# Fitting a helical minibinder to elongation factor 1-beta

How do you grip a surface that is greasy at one end and acidic at the other? This site on elongation factor 1-beta from Methanococcales offers exposed methionine, leucine and phenylalanine side chains, then a lysine, then a stretch rich in glutamates. A binder has to cover the nonpolar part without stranding polar groups away from water.

Here a script edits a 90-residue minibinder against that site. Every gain, loss or unchanged result below is a computational estimate rather than a measurement, as is every structure.

Target sequence: MATVIAKIKAMPTSPEINKETLKESLKELVEKFGAKCRGVIDEPLAFGLYSVFIMVEMEEQEGGMDPIEEAMNALDDVESAEVVELSLV

Starting binder: MLSREELERLFEFFKEQLDANERRLEDYFSMGDMESAGNLIRKAKRFFSYIFREIRENSGENRERAEEIIRELSERLRELVEKYERRKNQ

Predicted starting complex, target first:
């Protein structure tokens, strides 16, 4: 069974969303899906907005990262989330 | 104030965001998931309202280019909203 590592970019809906709270929420969500969070960082964008990048590790399975990505997009505080890098290890 | 270079980078960044939003919206349509589609549109409208205001307020000497960028991005957003409204009413 191959290990999948994904880098997921998440954008908050506004700059007022606390970045540390959002990072923790994303980590907890990933872990609820049985995946491991290998790291989470934020990068400033503009106008007080930031991007969050979370590195997700899980065993290859049906649907891949789709369920995690969709759950992130369903969060009220997330404007959008998408896999921006994907690799098999 | 935004430099011309920063303004162009933000333009590309937000074009990519709208492209991703469009692909996700189409996926929701194909699945019949109009609740998620509506949520996507609601979030995008709020997010880009904020973005357009900030670009305009921070445009400085690049106001003309900033207005062009805002017009293009808002046209793209309007197209997404109209696509959703049309599908919702079918």
């Amino acid at each position: 069974m191959a290990t999948v590592i994904a880098k997921i970019k998440a954008m908050p809906t506004s700059p007022e969303i606390n970045k540390e709270t959002l990072k923790e929420s994303l980590k907890e969500l990933v872990e609820k899906f049985g995946a491991k969070c290998r790291g989470v960082i934020d990068e400033p964008l503009a106008f007080g907005l930031y991007s969050v990048f979370i590195m997700v590790e899980m065993e290859e399975q049906e649907g891949g990262m789709d369920p995690i990505e969709e759950a992130m997009n369903a969060l009220d505080d997330v404007e959008s989330a998408e896999v921006v890098e994907l690799s098999l290890v | 104030m935004l430099s011309r270079e920063e303004l162009e980078r933000l333009f590309e960044f937000f074009k990519e965001q709208l492209d991703a939003n469009e692909r996700r919206l189409e996926d929701y349509f194909s699945m019949g998931d109009m609740e998620s589609a509506g949520n996507l549109i609601r979030k995008a409208k709020r997010f880009f309202s904020y973005i357009f205001r900030e670009i305009r307020e921070n445009s400085g000497e690049n106001r003309e280019r900033a207005e062009e960028i805002i017009r293009e991005l808002s046209e793209r957003l309007r197209e997404l909203v109209e696509k959703y409204e049309r599908r919702k009413n079918q």

The binder meets the target mainly through helices 1 and 2. Each step starts from the current lead, the best design so far, and its edits carry forward only if they improve on it. Both chains have an F47, so watch which is meant.

## Step 1: F13→Y + N39→R

Binder F13, on helix 1, rests against target M11 and L45, while N39, on helix 2, grazes target N73. The pair brings a predicted gain and becomes the current lead.

Y13 keeps the nonpolar contacts and adds hydrogen bonds to target K9 and S51. R39 forms a salt bridge with target E70 and lies against A74. Either edit could outweigh binder Q17's lost hydrogen bond to target S80.

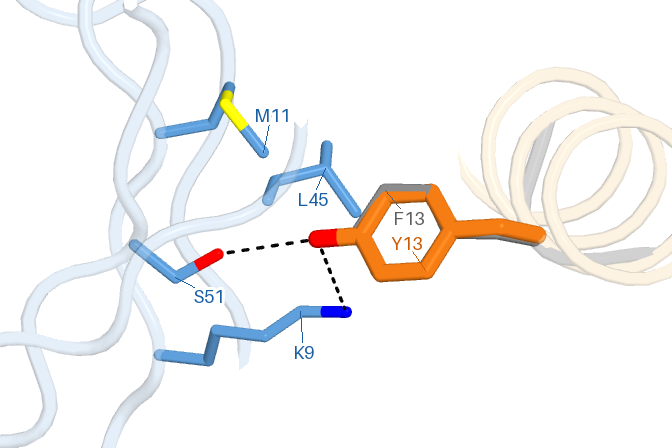
F13→Y, with the old side chain in gray, the new one in orange, and target K9, M11, L45 and S51 in blue. These views use one predicted model apiece and draw its polar contacts as dashes; the text counts only contacts that most of the models share.

## Step 2: N21→E + K83→E

Binder N21, on helix 1, brushes target E79 and S80; K83, on helix 3, makes no lasting contact. The modelled interaction is essentially unchanged, so neither edit stays. E21 puts a negative charge near target E79, apparently at little cost.

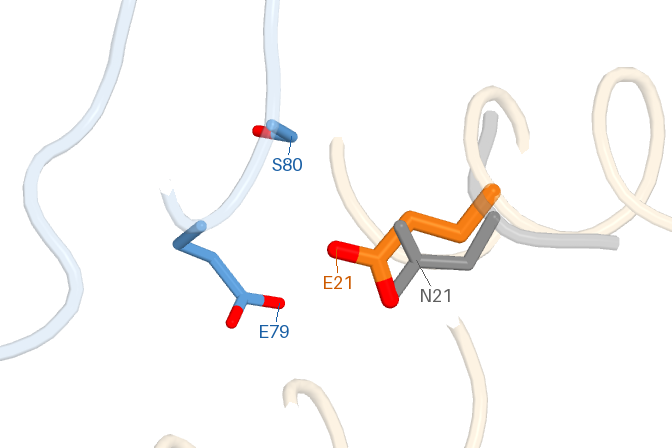
N21→E beside target E79 and S80.

## Step 3: L2→H + Y13→K + R24→P + E54→F

The binder's loop residue L2 and helix 2 residue E54 touch target F47. Y13 bonds to target K9 and S51, and R24, on helix 1, engages target E69, N73 and A81.

The predicted loss is large, and the binder cannot be placed reliably. Proline may disrupt helix 1, and K13 may repel target K9.

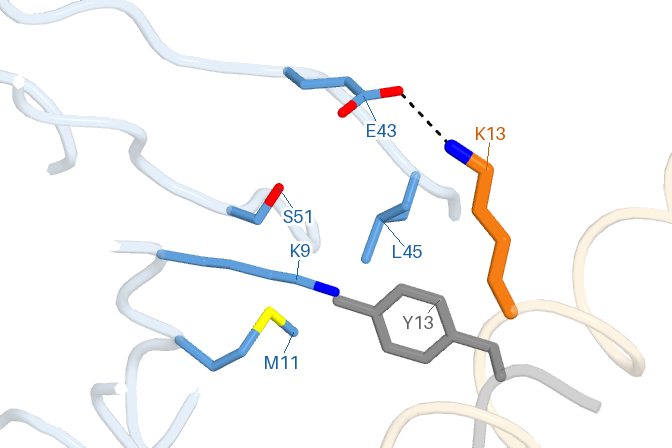
Y13→K among target K9, M11, E43, L45 and S51.

## Step 4: R9→E + Y13→F

Binder R9, on helix 1, skims target L45, while Y13 offers its hydroxyl to target K9 and S51. The modelled interaction gets weaker.

F13 keeps only the nonpolar contacts, and E9 finds no partner. The missing hydroxyl may matter even though binder Q17 now bonds to target K9 and S80, but the charge reversal could also contribute.

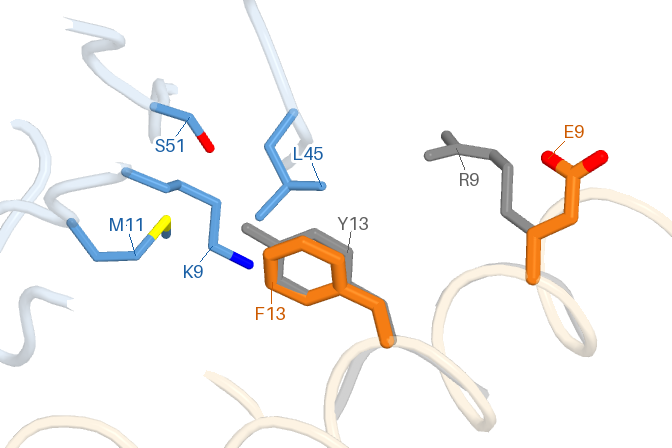
Y13→F + R9→E with target K9, M11, L45 and S51.

## Step 5: Y13→F + Q17→E + N21→E + I51→V

Binder Y13 bonds to target K9 and S51. Further along helix 1, Q17 and N21 lightly touch target E79 and S80, and helix 2's I51 grazes target F47 and L49. The result is a predicted gain, and all four edits join R39 in the current lead.

F13 again gives up its hydrogen bonds, but E17 makes a salt bridge with target K9 and a hydrogen bond to S80. A charged partner for that lysine plausibly makes the hydroxyl dispensable, though E17 is not tested alone.

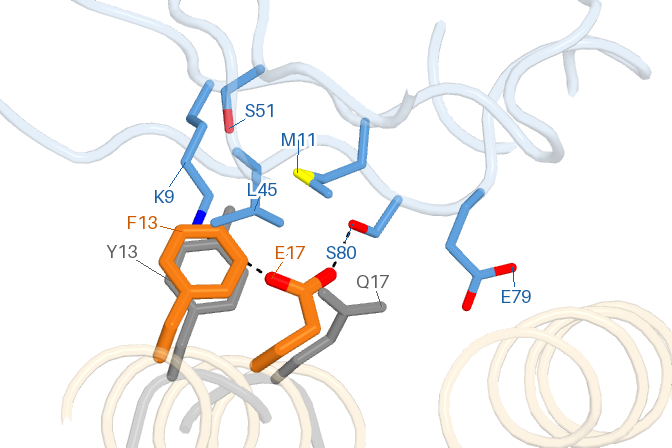
Y13→F + Q17→E with target K9, M11, L45 and S80.

## Step 6: L2→M + Y28→V + F47→W + N58→Y

Binder L2 and N58 touch target F47, and helix 1's Y28 hydrogen-bonds to target E70. The binder's own F47, on helix 2, sits against target M11, L49 and E79. The modelled interaction gets much weaker.

W47 adds a bond to the backbone of target P12, but target E70 loses both binder Y28 and its salt bridge with binder R39. Those losses may outweigh anything the larger ring offers.

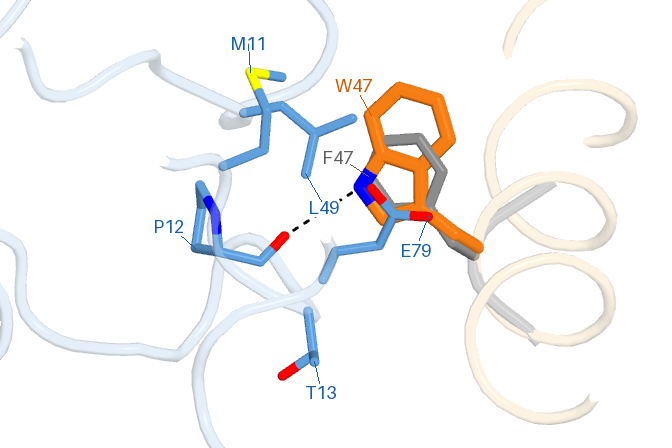
Binder F47→W among target M11, P12, T13, L49 and E79.

## Step 7: A20→S + R24→V

On helix 1, binder A20 just reaches target E82, and R24 hydrogen-bonds to target N73 and the A81 backbone. A predicted loss follows.

S20 bonds to target E82, but valine cannot replace arginine's hydrogen bonds. Binder Y28 and R39 also let go of target E70, suggesting that R24 helps seat this whole region.

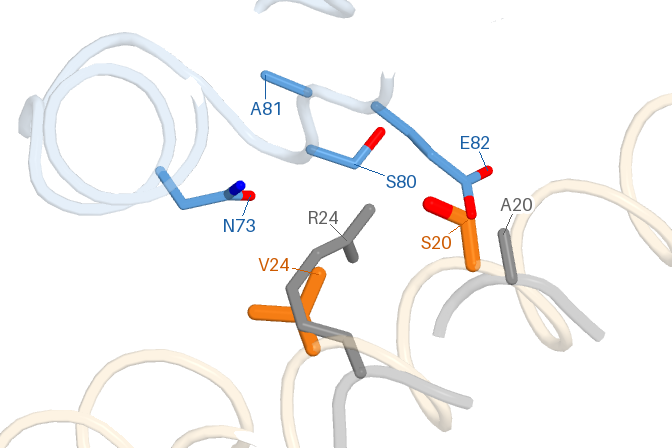
R24→V + A20→S near target N73, S80, A81 and E82.

## Step 8: E21→N + R24→V + F47→H + Y50→L

Binder E21 lies near target E79, and R24 bonds to target N73 and A81. On helix 2, F47 and Y50 together cover target M11, P15, F47 and L49.

This set gives a large predicted loss, with no dependable binding arrangement. Shrinking two rings while removing R24's bonds probably undermines both ends of the interface.

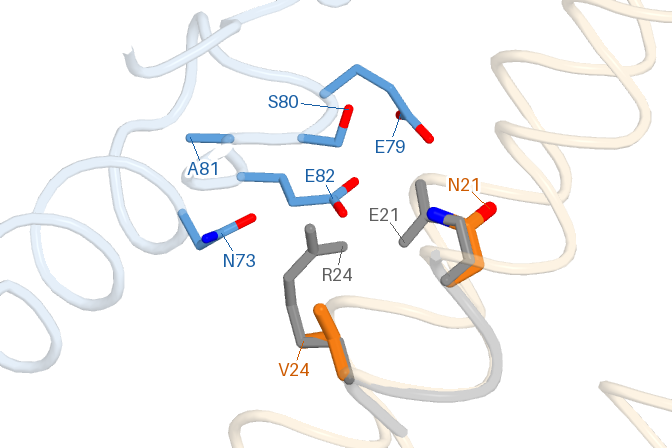
R24→V + E21→N laid onto the earlier design's pose, near target N73, E79 and A81.

## Step 9: F13→M + F14→L + F47→P + N58→Y

Binder F13 and F14 lean on target L45, binder F47 on target M11 and L49, and binder N58 on target F47. The modelled interaction weakens sharply, and its geometry becomes uncertain. Three phenylalanines disappear at once, and proline likely distorts helix 2.

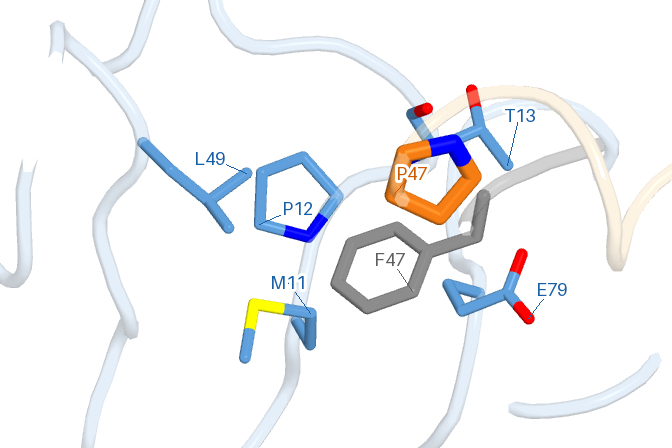
Binder F47→P with target M11, L49 and E79.

## Step 10: E17→A + K43→A + R46→E + E54→V

Binder E17 pairs with target K9. On helix 2, K43 hydrogen-bonds to the backbone of target N73, L75 and V78, R46 has no regular partner, and E54 touches target F47.

The outcome is a large predicted loss, without a trustworthy pose. Lysine's ammonium group suits a cluster of backbone carbonyls, so removing it along with the E17 salt bridge is a likely cause.

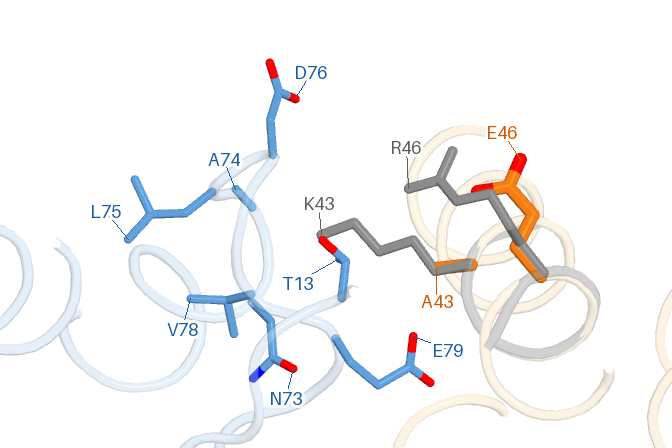
K43→A + R46→E laid onto the earlier design's pose, near target N73, L75 and V78.

## Step 11: L10→P + A20→E + K43→I + A44→S

Binder L10, on helix 1, covers target L45, A46 and F47. K43 holds the target backbone, while binder A20 and A44 brush target E82 and E79, respectively.

The modelled interaction gets far weaker, and no clear placement emerges. Suspects include a proline within a helix, an acid facing an acid, and an isoleucine side chain unable to bond to carbonyls.

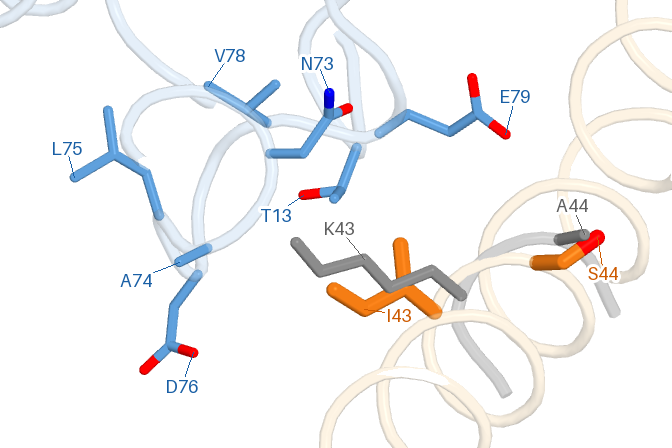
K43→I + A44→S with target N73, L75, V78 and E79.

## Step 12: A44→T + E54→D

On helix 2, binder A44 is in marginal contact with target E79, and E54 rests on target F47. These modest edits produce a large predicted loss.

T44 gains a hydrogen bond to target E79, and D54 still touches target F47. However, binder Y50 loses its hold on that phenylalanine, and R39 its salt bridge to target E70. Helix 2 may have shifted; both new residues also favor helices less than the old ones.

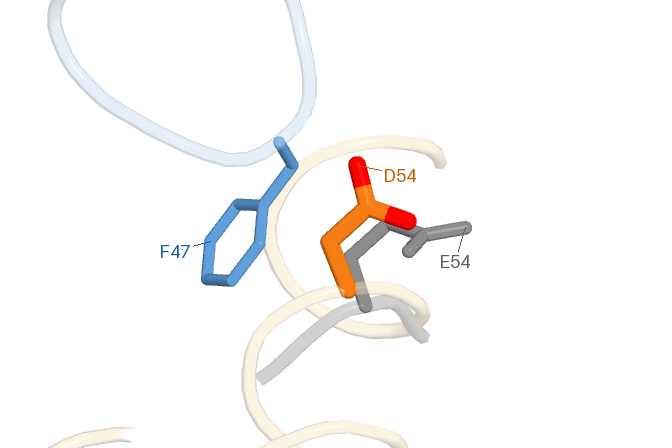
E54→D beside target F47.

## Step 13: R24→Q + K43→I + E54→Y + N58→F

Binder R24 and K43 both bond to the target backbone, while E54 and N58 border target F47. The predicted loss is severe, leaving the pose unresolved. Extra aromatic surface apparently cannot stand in for two positively charged hydrogen-bond donors.

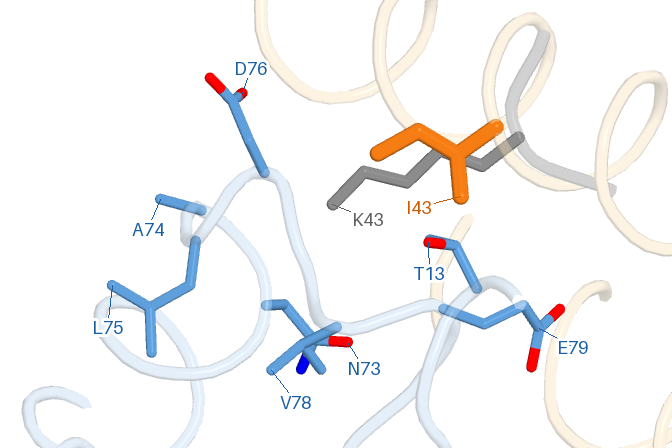
K43→I facing target N73, L75 and V78.

## Step 14: A20→H + R24→Y + S36→R + N58→M

Binder A20 and S36 skim target E82 and E70, respectively. R24 bonds to target N73 and A81, and binder N58 touches target F47. The modelled interaction gets weaker.

H20 takes over the bonds to target N73 and A81, Y24 bonds to target E69 and N73, and R36 pairs with target E70. Binder Y28 loses that glutamate, but the contacts do not clearly explain the result.

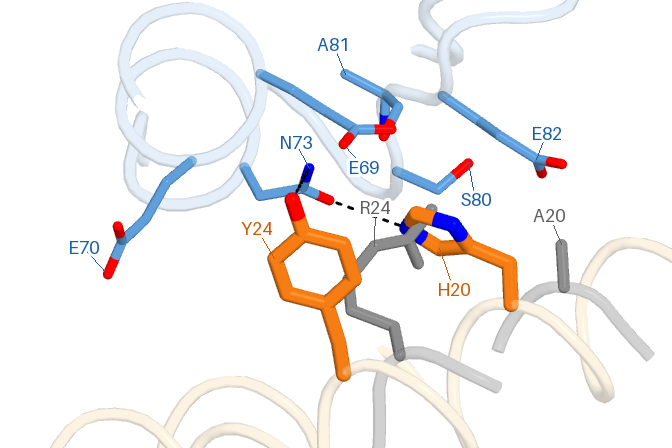
R24→Y + A20→H among target E69, N73, A81 and E82.

## Step 15: F14→R + R24→T + R39→L + K43→R

Binder F14 lies on target L45, R39 pairs with target E70, and binder R24 and K43 bond to the target backbone. A large predicted loss results, with no reliable pose to inspect. Placing charge on the greasy patch while removing it from the acidic side seems a poor trade, and whether arginine alone could replace K43 remains open.

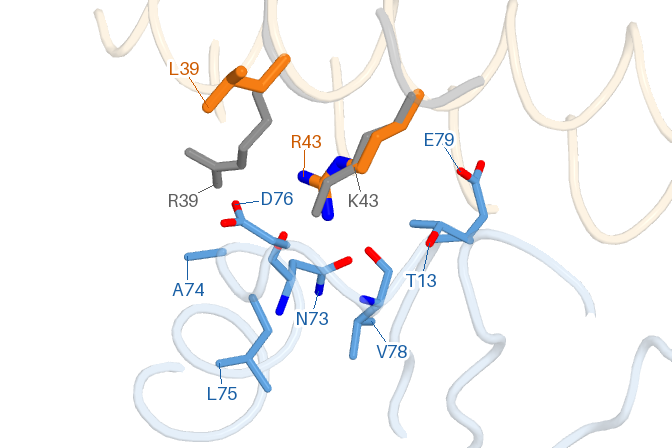
K43→R + R39→L laid onto the earlier design's pose, near target N73, A74, L75 and V78.

## Step 16: Y28→F + E54→Y

Binder Y28 hydrogen-bonds to target E70, and E54 meets target F47. The modelled interaction becomes much weaker, and the binder's position is uncertain. The lost hydroxyl at 28, the bulky ring at 54, or both could be responsible.

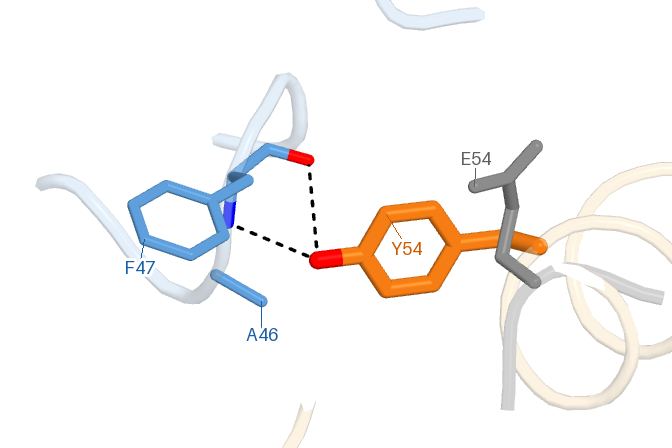
E54→Y beside target A46 and F47.

## Step 17: F14→P + F47→Y

Binder F14 touches target L45, and binder F47 nestles among target M11, L49 and E79. The pair causes a large predicted loss, with no settled arrangement. Proline probably damages helix 1, so this says little about tyrosine at 47.

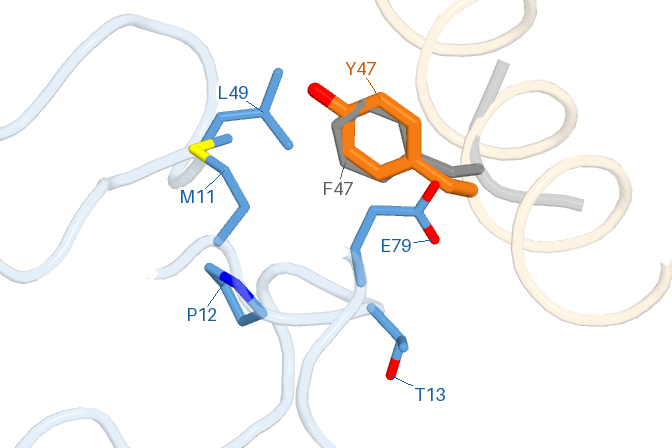
Binder F47→Y among target M11, L49 and E79.

## Step 18: E17→Q + Y28→K + R46→S + I55→V

Binder E17 engages target K9 and S80, and Y28 holds target E70. On helix 2, R46 has no stable contact and I55 touches target F47. The modelled interaction gets weaker.

K28 forms a salt bridge with target E70, but binder R39 loses its own, and Q17 keeps neither of glutamate's bonds. That fits the idea that target K9 benefits from a charged partner.

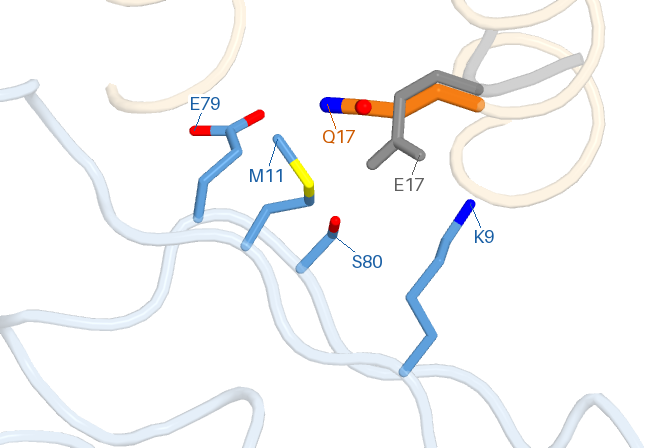
E17→Q with target K9, M11, E79 and S80.

## Step 19: R46→N + S49→G + E54→R + E72→F

Binder E54 touches target F47, whereas R46 and S49 on helix 2 and E72 on helix 3 make no persistent target contact. The modelled interaction gets stronger, and all four edits enter the current lead.

R54 still lies against target F47, and binder K43 adds contact with target V78. Arginine may suit an aromatic neighbor and an acidic target better than glutamate does, but these small contact changes leave the cause unclear.

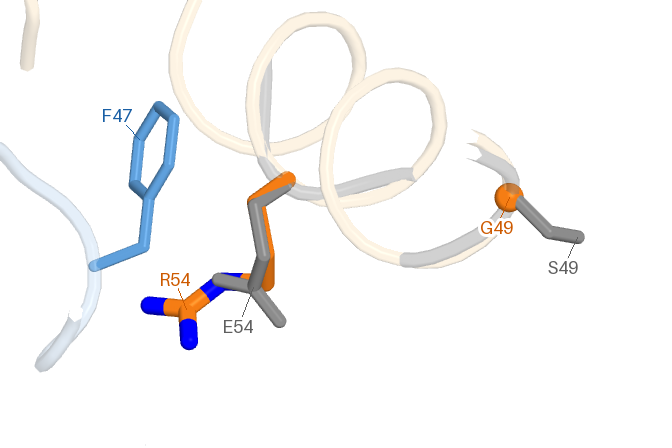
E54→R + S49→G with target F47.

## What this target wants from a binder

The best design overall comes from step 19, a large predicted gain over the start with a confidently modelled interface. It carries Q17→E + N21→E + N39→R + R46→N + S49→G + I51→V + E54→R + E72→F.

Final binder: MLSREELERLFEFFKEELDAEERRLEDYFSMGDMESAGRLIRKAKNFFGYVFRRIRENSGENRERAEEIIRFLSERLRELVEKYERRKNQ

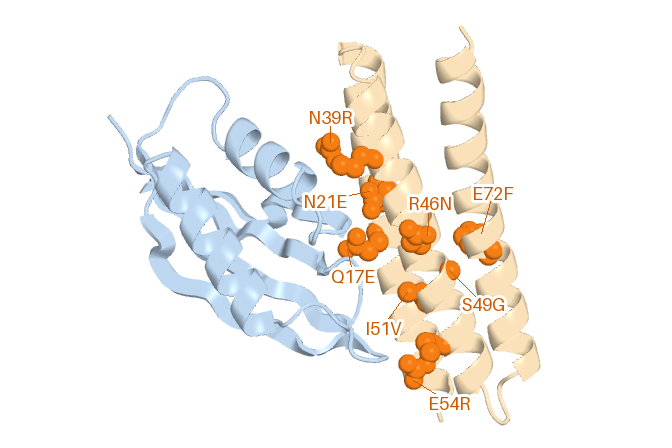
The final complex, with the target in pale blue, the binder in pale orange, and side chains that differ from the start as orange spheres.

On the greasy side, the predictions favor large nonpolar side chains at binder L10, F13, F14 and F47, covering target M11, L45 and L49. The target's F47 is surrounded by binder L2, L10, Y50, R54, I55 and N58, with the tyrosine also bonding to its backbone.

On the polar side, they favor long, positive donors: binder K43 for the backbone of target N73, L75 and V78, and binder R24 for target N73 and A81. Target E70 takes a hydroxyl from binder Y28 and a charge from R39, while binder R23 pairs with target E82. Target K9 is well served by glutamate at binder position 17, or possibly tyrosine at 13.

The predictions disfavor prolines in the contact helices, replacements for R24, Y28, K43 or the binder's F47, and new contacts that come at the expense of established ones. Because every step combines edits, these preferences are inferred from patterns across variants, and none is established for a single residue.